# A minibinder on the helical face of Mini-ribonuclease 3

A phenylalanine flanked by lysines stands out on one helix of Mini-ribonuclease 3 from Thermotogales, the target of this 63-residue minibinder. All structures and changes in binding described here come from computation, not measurement.

Target sequence: MDIFSKVKPNININELSTDSLAYIGDAVFNLYVKLYYFKKTSVRKLHKNTHSIVNRDHQALLLDKILPLLTEEEFSYVKRGINSKGAGKYGNDPAYRKSTGFEVLIGFLYLKNEDRLYNLLTEVLK

Starting binder: DDELDDRFSPEELEAIREIAREFFSPLQFLASVSGGGSLTDKDFDELVRILMRAVLRLRKEDQ

A model of the two together, with the target as the first chain:
């Protein structure tokens, strides 16, 4: 899936903030989940039925599930998200920090390796 | 292009357009950080078609 081929050619991922990566990761994850469930539920119920999957508490659980599958580089982006200033907005809630780590990882993979992202997300949503 | 549209009901097409609207702001953000200009209505239509193809791909993989 190459949704952003027109807009990626000069993005240096190392120059993006963790907040920017999390913003992109949140959007990409929501997009993927809605497309994945598009055929599995009526379109009228799509938003409602995907909300339980895309919320921050569930993202934290998904992060725990994928941790053993991650490379060192991928794990480094998770840690940057967990330890970011933005992840501390809700009083160091561990689930919120984990969801931010998950979103930073998704944003990184979207920009770096979409095939890896697709395979990882397909595995965790089965 | 007409063949692609025929693979979806009108309700499904509207749902895909709603998903595209939600994703268009993140796409505009990426365009701005990559030095691109503002995205256009043609870019939105292209996004819709990309999402339609993604849905069809996911349908085949579930079989």
């Amino acid at each position: 899936m190459d949704i952003f081929s027109k807009v990626k050619p000069n993005i240096n991922i190392n120059e993006l903030s963790t907040d920017s990566l999390a913003y992109i990761g949140d959007a990409v994850f929501n997009l993927y989940v809605k497309l994945y469930y598009f055929k599995k539920t009526s379109v009228r119920k799509l938003h409602k039925n995907t909300h339980s999957i895309v919320n921050r508490d569930h993202q934290a659980l998904l992060l725990d599930k994928i941790l053993p599958l991650l490379t060192e580089e991928e794990f480094s982006y998770v840690k940057r998200g967990i330890n970011s200033k933005g992840a501390g907005k809700y009083g160091n809630d561990p689930a919120y920090r984990k969801s931010t780590g998950f979103e930073v990882l998704i944003g990184f993979l979207y920009l770096k390796n979409e095939d890896r992202l697709y395979n990882l997300l397909t595995e965790v949503l089965k | 292009d007409d063949e692609l549209d025929d693979r979806f009901s009108p309700e499904e097409l509207e749902a895909i357009r709603e998903i595209a609207r939600e994703f268009f702001s993140p796409l505009q953000f990426l365009a701005s950080v990559s030095g691109g200009g503002s995205l256009t209505d043609k870019d939105f239509d292209e996004l819709v078609r990309i999402l339609m193809r993604a849905v069809l791909r996911l349908r085949k993989e579930d079989q």

That phenylalanine, target Phe38, meets binder helices 2 and 3. Each mutant is made from, and compared with, the best design so far, called the reference. Substitutions are always in the binder.

## 1. F23I, V55M and R57S

Binder Phe23, in helix 2, rests on target Phe4, Ala27, Val28 and Leu31. In helix 3, Val55 meets target Leu35, Phe38 and Lys39, while Arg57 grazes target Tyr118.

The triple mutant is predicted to engage the target far less strongly than the starting design, which remains the reference. It cannot be placed reliably on the target, so its contacts are unknown. Losing the aromatic ring is one plausible cause.

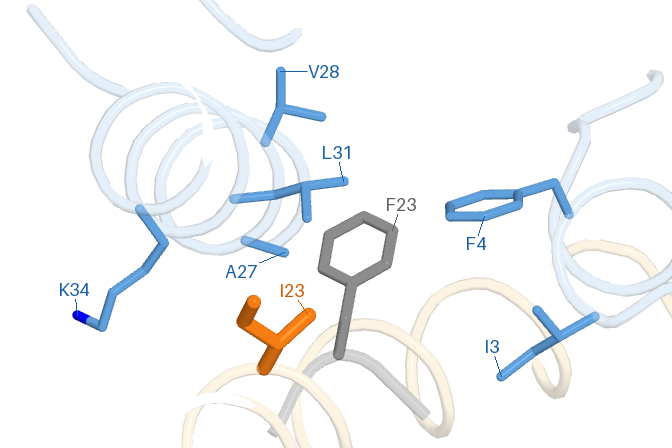
F23I near target Phe4, Ala27, Val28 and Leu31, with the old side chain gray, the new one orange and target residues blue. Dashes in these pictures mark polar contacts in a single prediction; the discussion ignores those that don't recur across predictions.

## 2. I16L

Binder Ile16, in helix 2, lies against target Phe38. Leucine keeps its size but moves the branch one carbon outward.

The I16L mutant is a stronger predicted binder and becomes the reference. Leu16 touches the same Phe38, so the gain involves no new partner for this side chain. Leucine may fit the ring better, or its greater preference for helices may steady the binder.

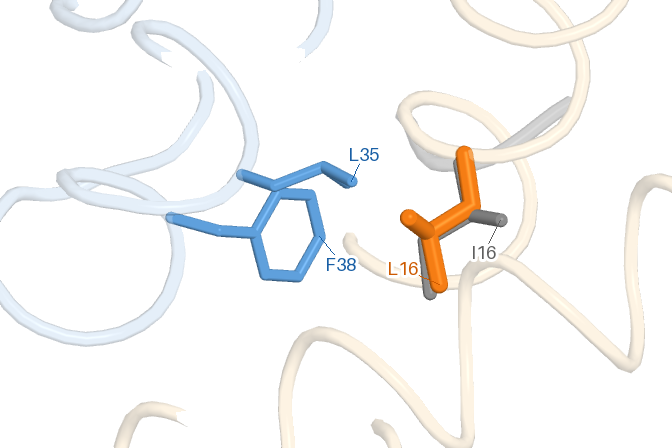
I16L beside target Leu35 and Phe38.

## 3. P26S

Binder Pro26, in helix 2, contacts target Tyr23 and Ala27.

With P26S, the complex is expected to be about as stable as before, and the reference is unchanged. Ser26 stays against target Tyr23 and hydrogen-bonds to it, but leaves Ala27. Binder Phe23 and Leu27 reach target Tyr110, while binder Phe29 loses target Ser20 and Ile24. These exchanges may roughly cancel.

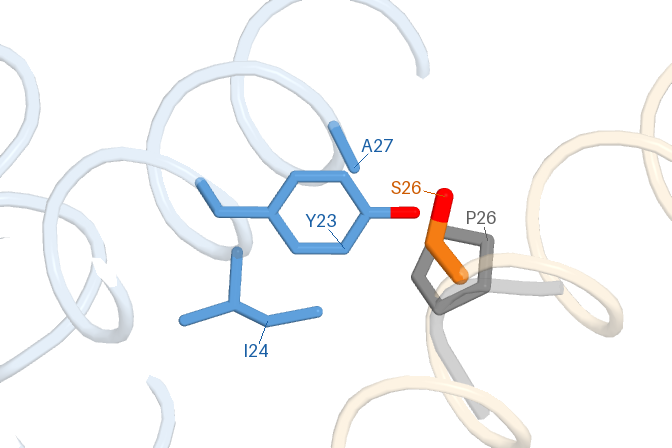
P26S with target Tyr23, Ile24 and Ala27.

## 4. E12L

In the reference, Glu12 of binder helix 2 lies along target Phe38 and forms a salt bridge with target Lys39.

E12L pushes predicted binding downward and is not kept. Leucine still touches Phe38 but cannot pair with a charge, and binder Arg7, Phe8 and Val55 also lose contact with Lys39. Glutamate probably suits this spot because it offers both methylene groups to the ring and a carboxylate to the lysine.

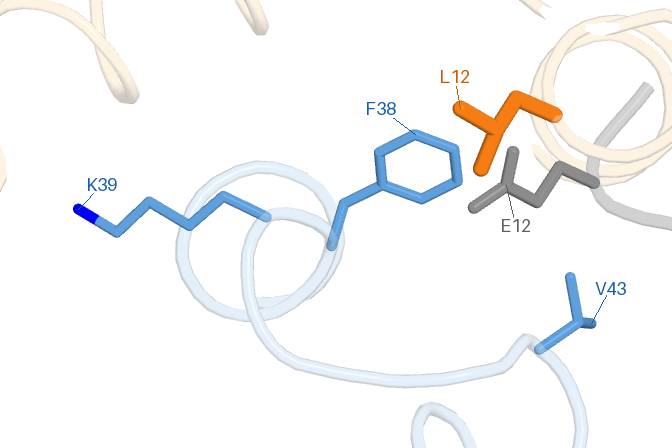
E12L among target Phe38, Lys39 and Val43.

## 5. L27F, E61P and D62E

Binder Leu27, in helix 2, touches target Phe4. At the end of helix 3, Glu61 hydrogen-bonds to target Tyr118, and Asp62 pairs with target Lys40.

This mutant is predicted to engage the target far less strongly than the reference. Binder Phe27 keeps target Phe4 and adds Leu31, but binder Pro61 and Glu62 find no lasting partner. Proline may fray the helix end and so undo both polar links, although its effect is not isolated.

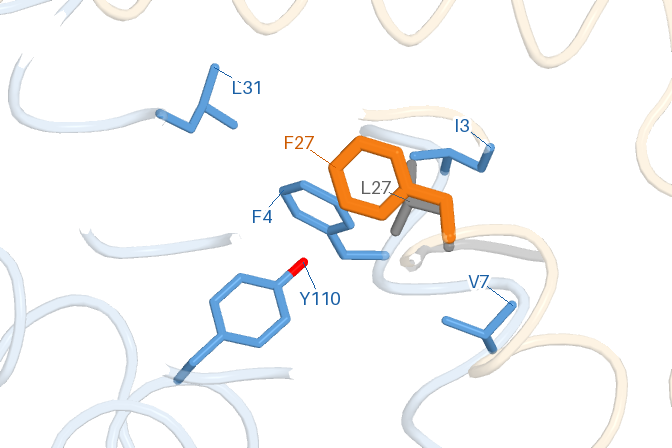
L27F near target Phe4, Leu31 and Tyr110.

## 6. L39H

Leu39, in a binder loop, leans on target Ile3.

The L39H mutant is a weaker predicted binder than the reference. His39 only brushes target Val7, and binder Leu27 and Leu30 change partners. A polar imidazole is probably a poorer match than leucine for the aliphatic side chains near the target's N-terminus.

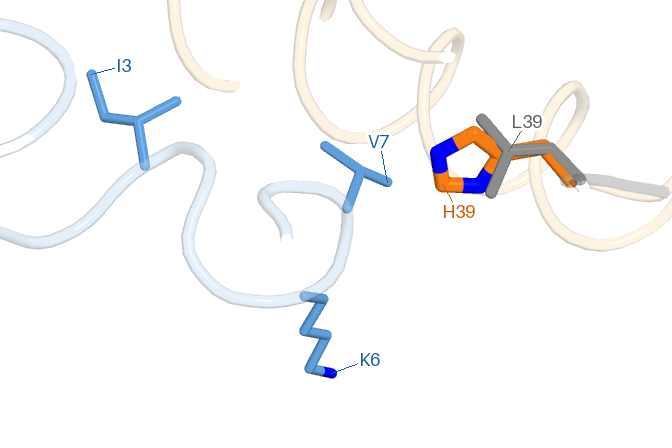
L39H beside target Ile3, Lys6 and Val7.

## 7. F29H, V55M and R57V

Binder Phe29, in helix 2, covers target Ser20, Tyr23 and Ile24. In helix 3, Val55 meets target Leu35, Phe38 and Lys39, and Arg57 rests on target Tyr118.

Should the binder acquire all three substitutions, the complex is expected to be far less stable. His29 retains only target Tyr23, Met55 loses target Lys39, and Val57 touches target Met1 instead of Tyr118. V55M also appears in mutant 1, suggesting that methionine fits poorly, but neither mutant tests it alone.

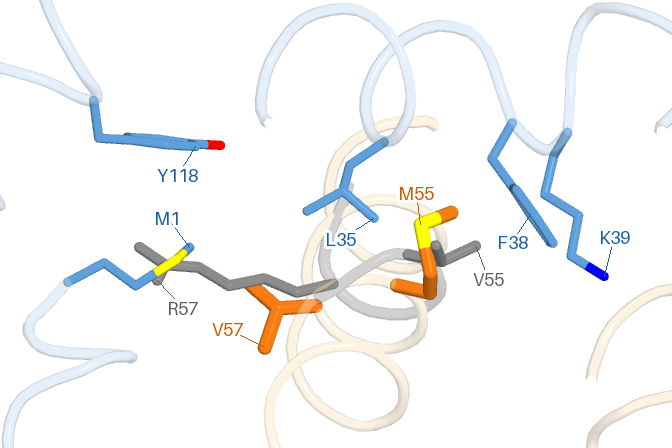
V55M and R57V with target Met1, Leu35, Phe38, Lys39 and Tyr118.

## 8. I50V

Binder Ile50, in helix 3, sits against target Phe4. Valine is one carbon smaller.

I50V leaves predicted binding essentially where it was and is not carried forward. Val50 no longer reaches Phe4 and only skims target Ile3, which suggests that the original contact contributes little.

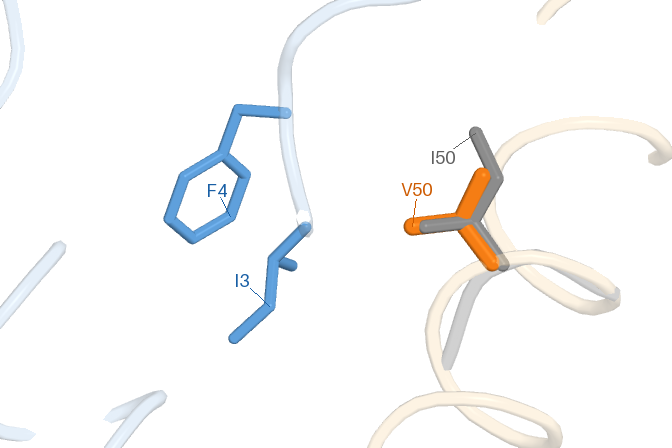
I50V next to target Ile3 and Phe4.

## 9. D43W

Asp43, early in binder helix 3, touches target Ile3 and forms a salt bridge with target Lys6.

The D43W mutant is predicted to hold the target less strongly than the reference does. Trp43 lies against target Lys6 and Val7, while binder Leu27 and Ile50 lose target Phe4. The large indole apparently fails to make up for the lost charge pair and rearranged packing.

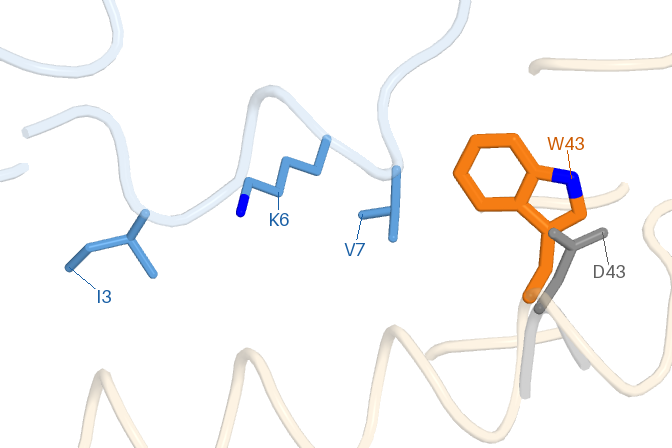
D43W beside target Ile3, Lys6 and Val7.

## 10. F8L, I50L and L56H

Phe8, in a binder loop, nestles against target Phe38 and Lys39. In helix 3, Ile50 touches target Phe4, while Leu56 has no persistent target partner.

This mutant is a weaker binder than the reference in the prediction. Leu8 only grazes its former partners, and Leu50 makes just a glancing contact with target Ile3. Since I50V gives up Phe4 without evident cost, losing the Phe8 ring is a reasonable suspect, though unproven.

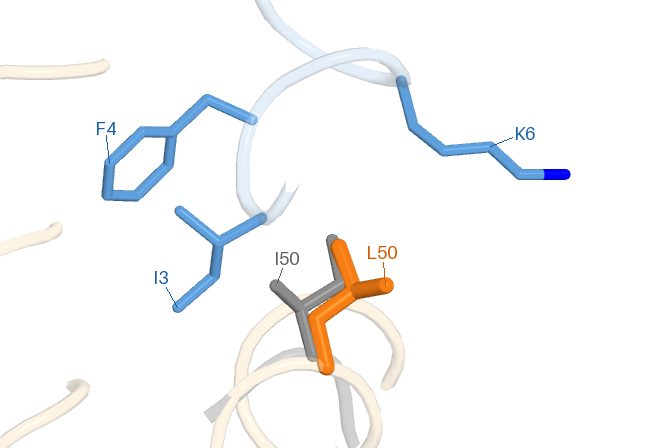
I50L near target Ile3, Phe4 and Lys6.

## 11. D43P

Here proline replaces binder Asp43, the neighbor of target Ile3 and charge partner of target Lys6.

With D43P, the modelled complex is less stable. Pro43 makes no lasting contact, and binder Leu30 loses target Val7. Tryptophan and proline differ greatly, yet both remove the salt bridge, making that loss the simplest explanation for both results.

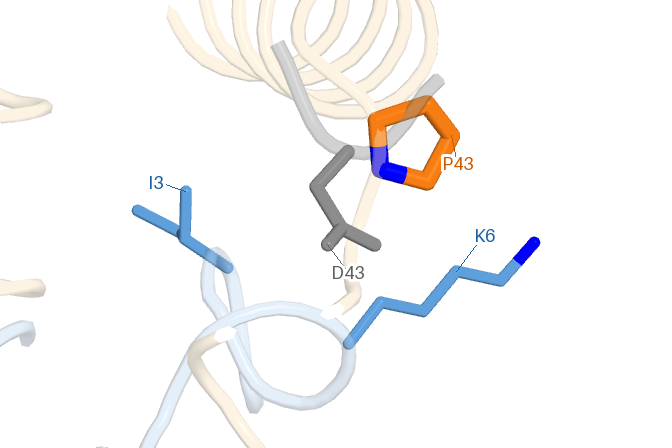
D43P with target Ile3 and Lys6.

## 12. A31W, E46M and R57L

Binder Ala31, in helix 2, just reaches target Val7. In helix 3, Glu46 hydrogen-bonds to the backbone of target Ile3 but lies close to the like-charged target Asp2. Binder Arg57 rests on target Tyr118.

Together these substitutions hardly move predicted binding, and none is kept. Trp31 spreads over target Val7, Lys8 and Pro9 and hydrogen-bonds to the Val7 backbone. Met46 meets target Lys6 and Val7, and Leu57 meets target Met1. Added packing and relieved repulsion may be offset by the contacts given up.

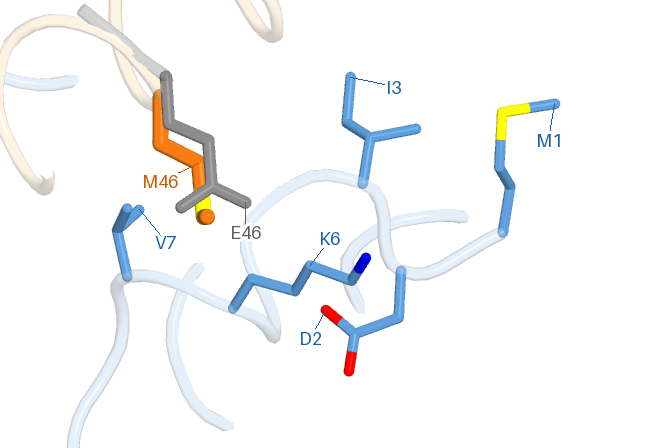
E46M among target Asp2, Ile3, Lys6 and Val7.

## 13. E22S, F23Y and F29S

Along binder helix 2, Glu22 forms a salt bridge with target Lys34. Phe23 occupies the patch of target Ala27, Val28 and Leu31, and Phe29 covers target Ser20, Tyr23 and Ile24.

The mutant is predicted to engage the target much less strongly than the reference. Ser22 loses the salt bridge, and Ser29 scarcely reaches target Tyr23. The binder's new Tyr23 hydrogen-bonds to target Tyr110 and touches Phe4 but leaves Val28. Shortening two side chains and bringing a hydroxyl into a nonpolar patch could each contribute.

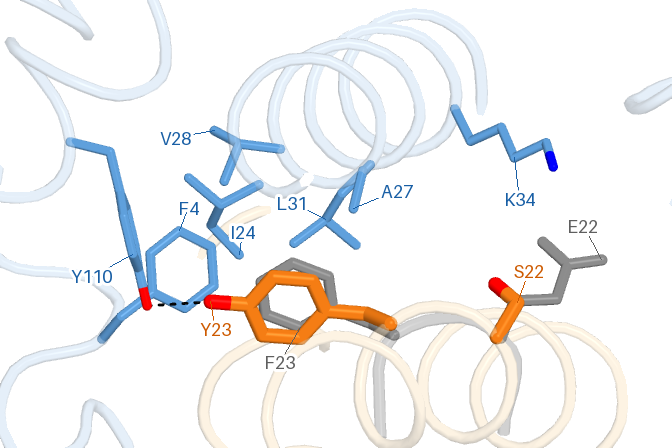
F23Y and E22S with target Phe4, Ala27, Val28, Leu31, Lys34 and Tyr110.

## 14. E18Q, F29R and G36S

In binder helix 2, Glu18 has no regular target partner, while Phe29 spans target Ser20, Tyr23 and Ile24. Gly36, in a binder loop, brushes target Lys6.

This mutant is about equal to the reference in predicted binding and does not replace it. Arg29 keeps only target Tyr23, and Ser36 hydrogen-bonds to the backbone of target Asn10. Either the ring at binder position 29 is dispensable, or the other changes compensate for it.

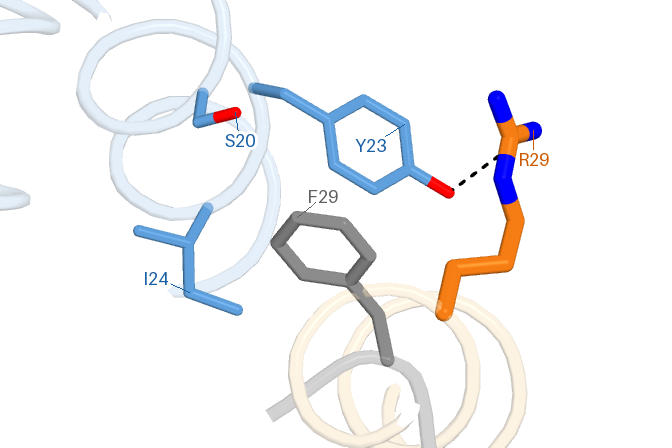
F29R beside target Ser20, Tyr23 and Ile24.

## 15. P26S, L51V and R59V

Binder Pro26 contacts target Tyr23 and Ala27. In helix 3, Leu51 lies on target Leu31 and Leu35, and Arg59 puts its positive charge near target Lys39.

With these substitutions the complex is expected to be more stable, and the mutant becomes the reference. Ser26 keeps target Tyr23, Val51 keeps target Leu35, and Val59 settles against target Lys39 without repelling it. Binder Phe23 and Leu27 gain target Tyr110.

P26S alone makes little difference, which points to the valines or to the combination. Relieved repulsion is plausible but uncertain, since the same charges also move apart in mutant 8 without benefit.

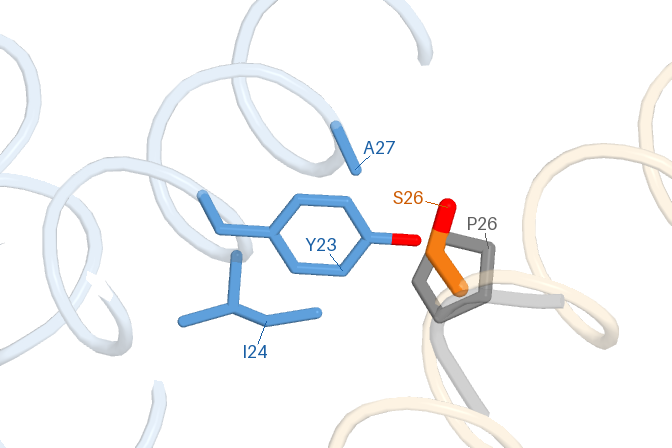
P26S near target Tyr23, Ile24 and Ala27.

## 16. F23W, V55T and L58F

Binder Phe23 now contacts target Ala27, Val28, Leu31 and Tyr110. In helix 3, Val55 touches target Leu35 and Phe38, and Leu58 sits among target Tyr32, Leu35, Tyr36 and Tyr118.

These substitutions push predicted binding sharply downward, and the binder shifts on the target. Trp23 trades target Ala27 and Val28 for Phe4, Thr55 loses target Leu35, and Phe58 keeps the same neighbors. Larger rings may displace the helices, and threonine's hydroxyl may suit a nonpolar contact poorly, but the effects cannot be separated.

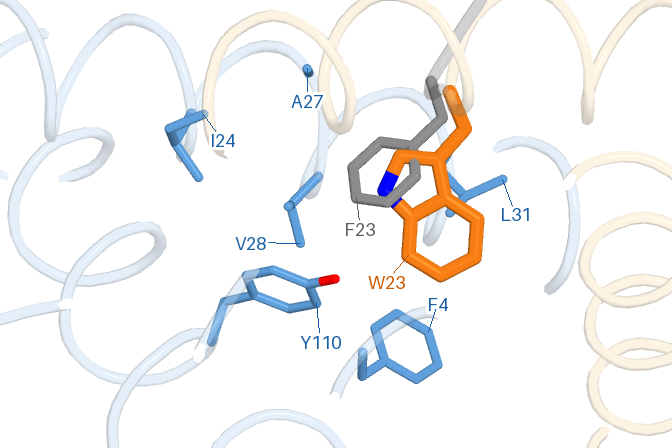
F23W among target Phe4, Ala27, Val28, Leu31 and Tyr110.

## What the target asks of a binder

The best design is mutant 15, which carries I16L, P26S, L51V and R59V. It is predicted to bind far better than the starting design, and its interface is modelled with confidence.

Final binder: DDELDDRFSPEELEALREIAREFFSSLQFLASVSGGGSLTDKDFDELVRIVMRAVLRLVKEDQ

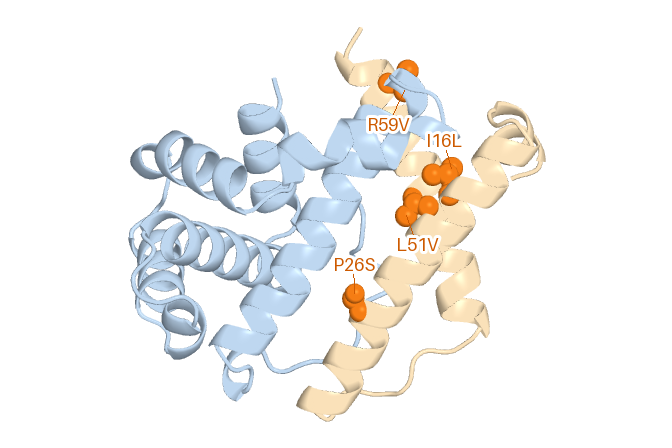
The final complex, with the target pale blue, the binder pale orange and side chains that differ from the start as orange spheres.

The predictions favor a closely fitted nonpolar center. Binder Phe8, Leu16, Ile19 and Val55 surround target Phe38, with leucine preferred to isoleucine at 16. Binder Phe23 covers the patch around target Val28, Val51 and Leu58 meet target Leu35, and the binder loop does better with leucine than histidine at 39.

Around this center, they favor acidic side chains facing the target's lysines. Single substitutions support binder Glu12 opposite Lys39 and Asp43 opposite Lys6, although the latter pair is not among the final contacts. Evidence for binder Glu22 and Asp62, a hydrogen-bonding Glu61 and an uncharged residue at 59 comes only from combined changes. Binder positions 26 and 50 accept serine and valine, respectively.

The predictions disfavor trading those salt bridges for hydrophobic bulk. They also argue for caution over proline near the end of helix 3, and over replacing binder Phe23 or Val55: every mutant with such a change is predicted to bind far more weakly, though always alongside other substitutions.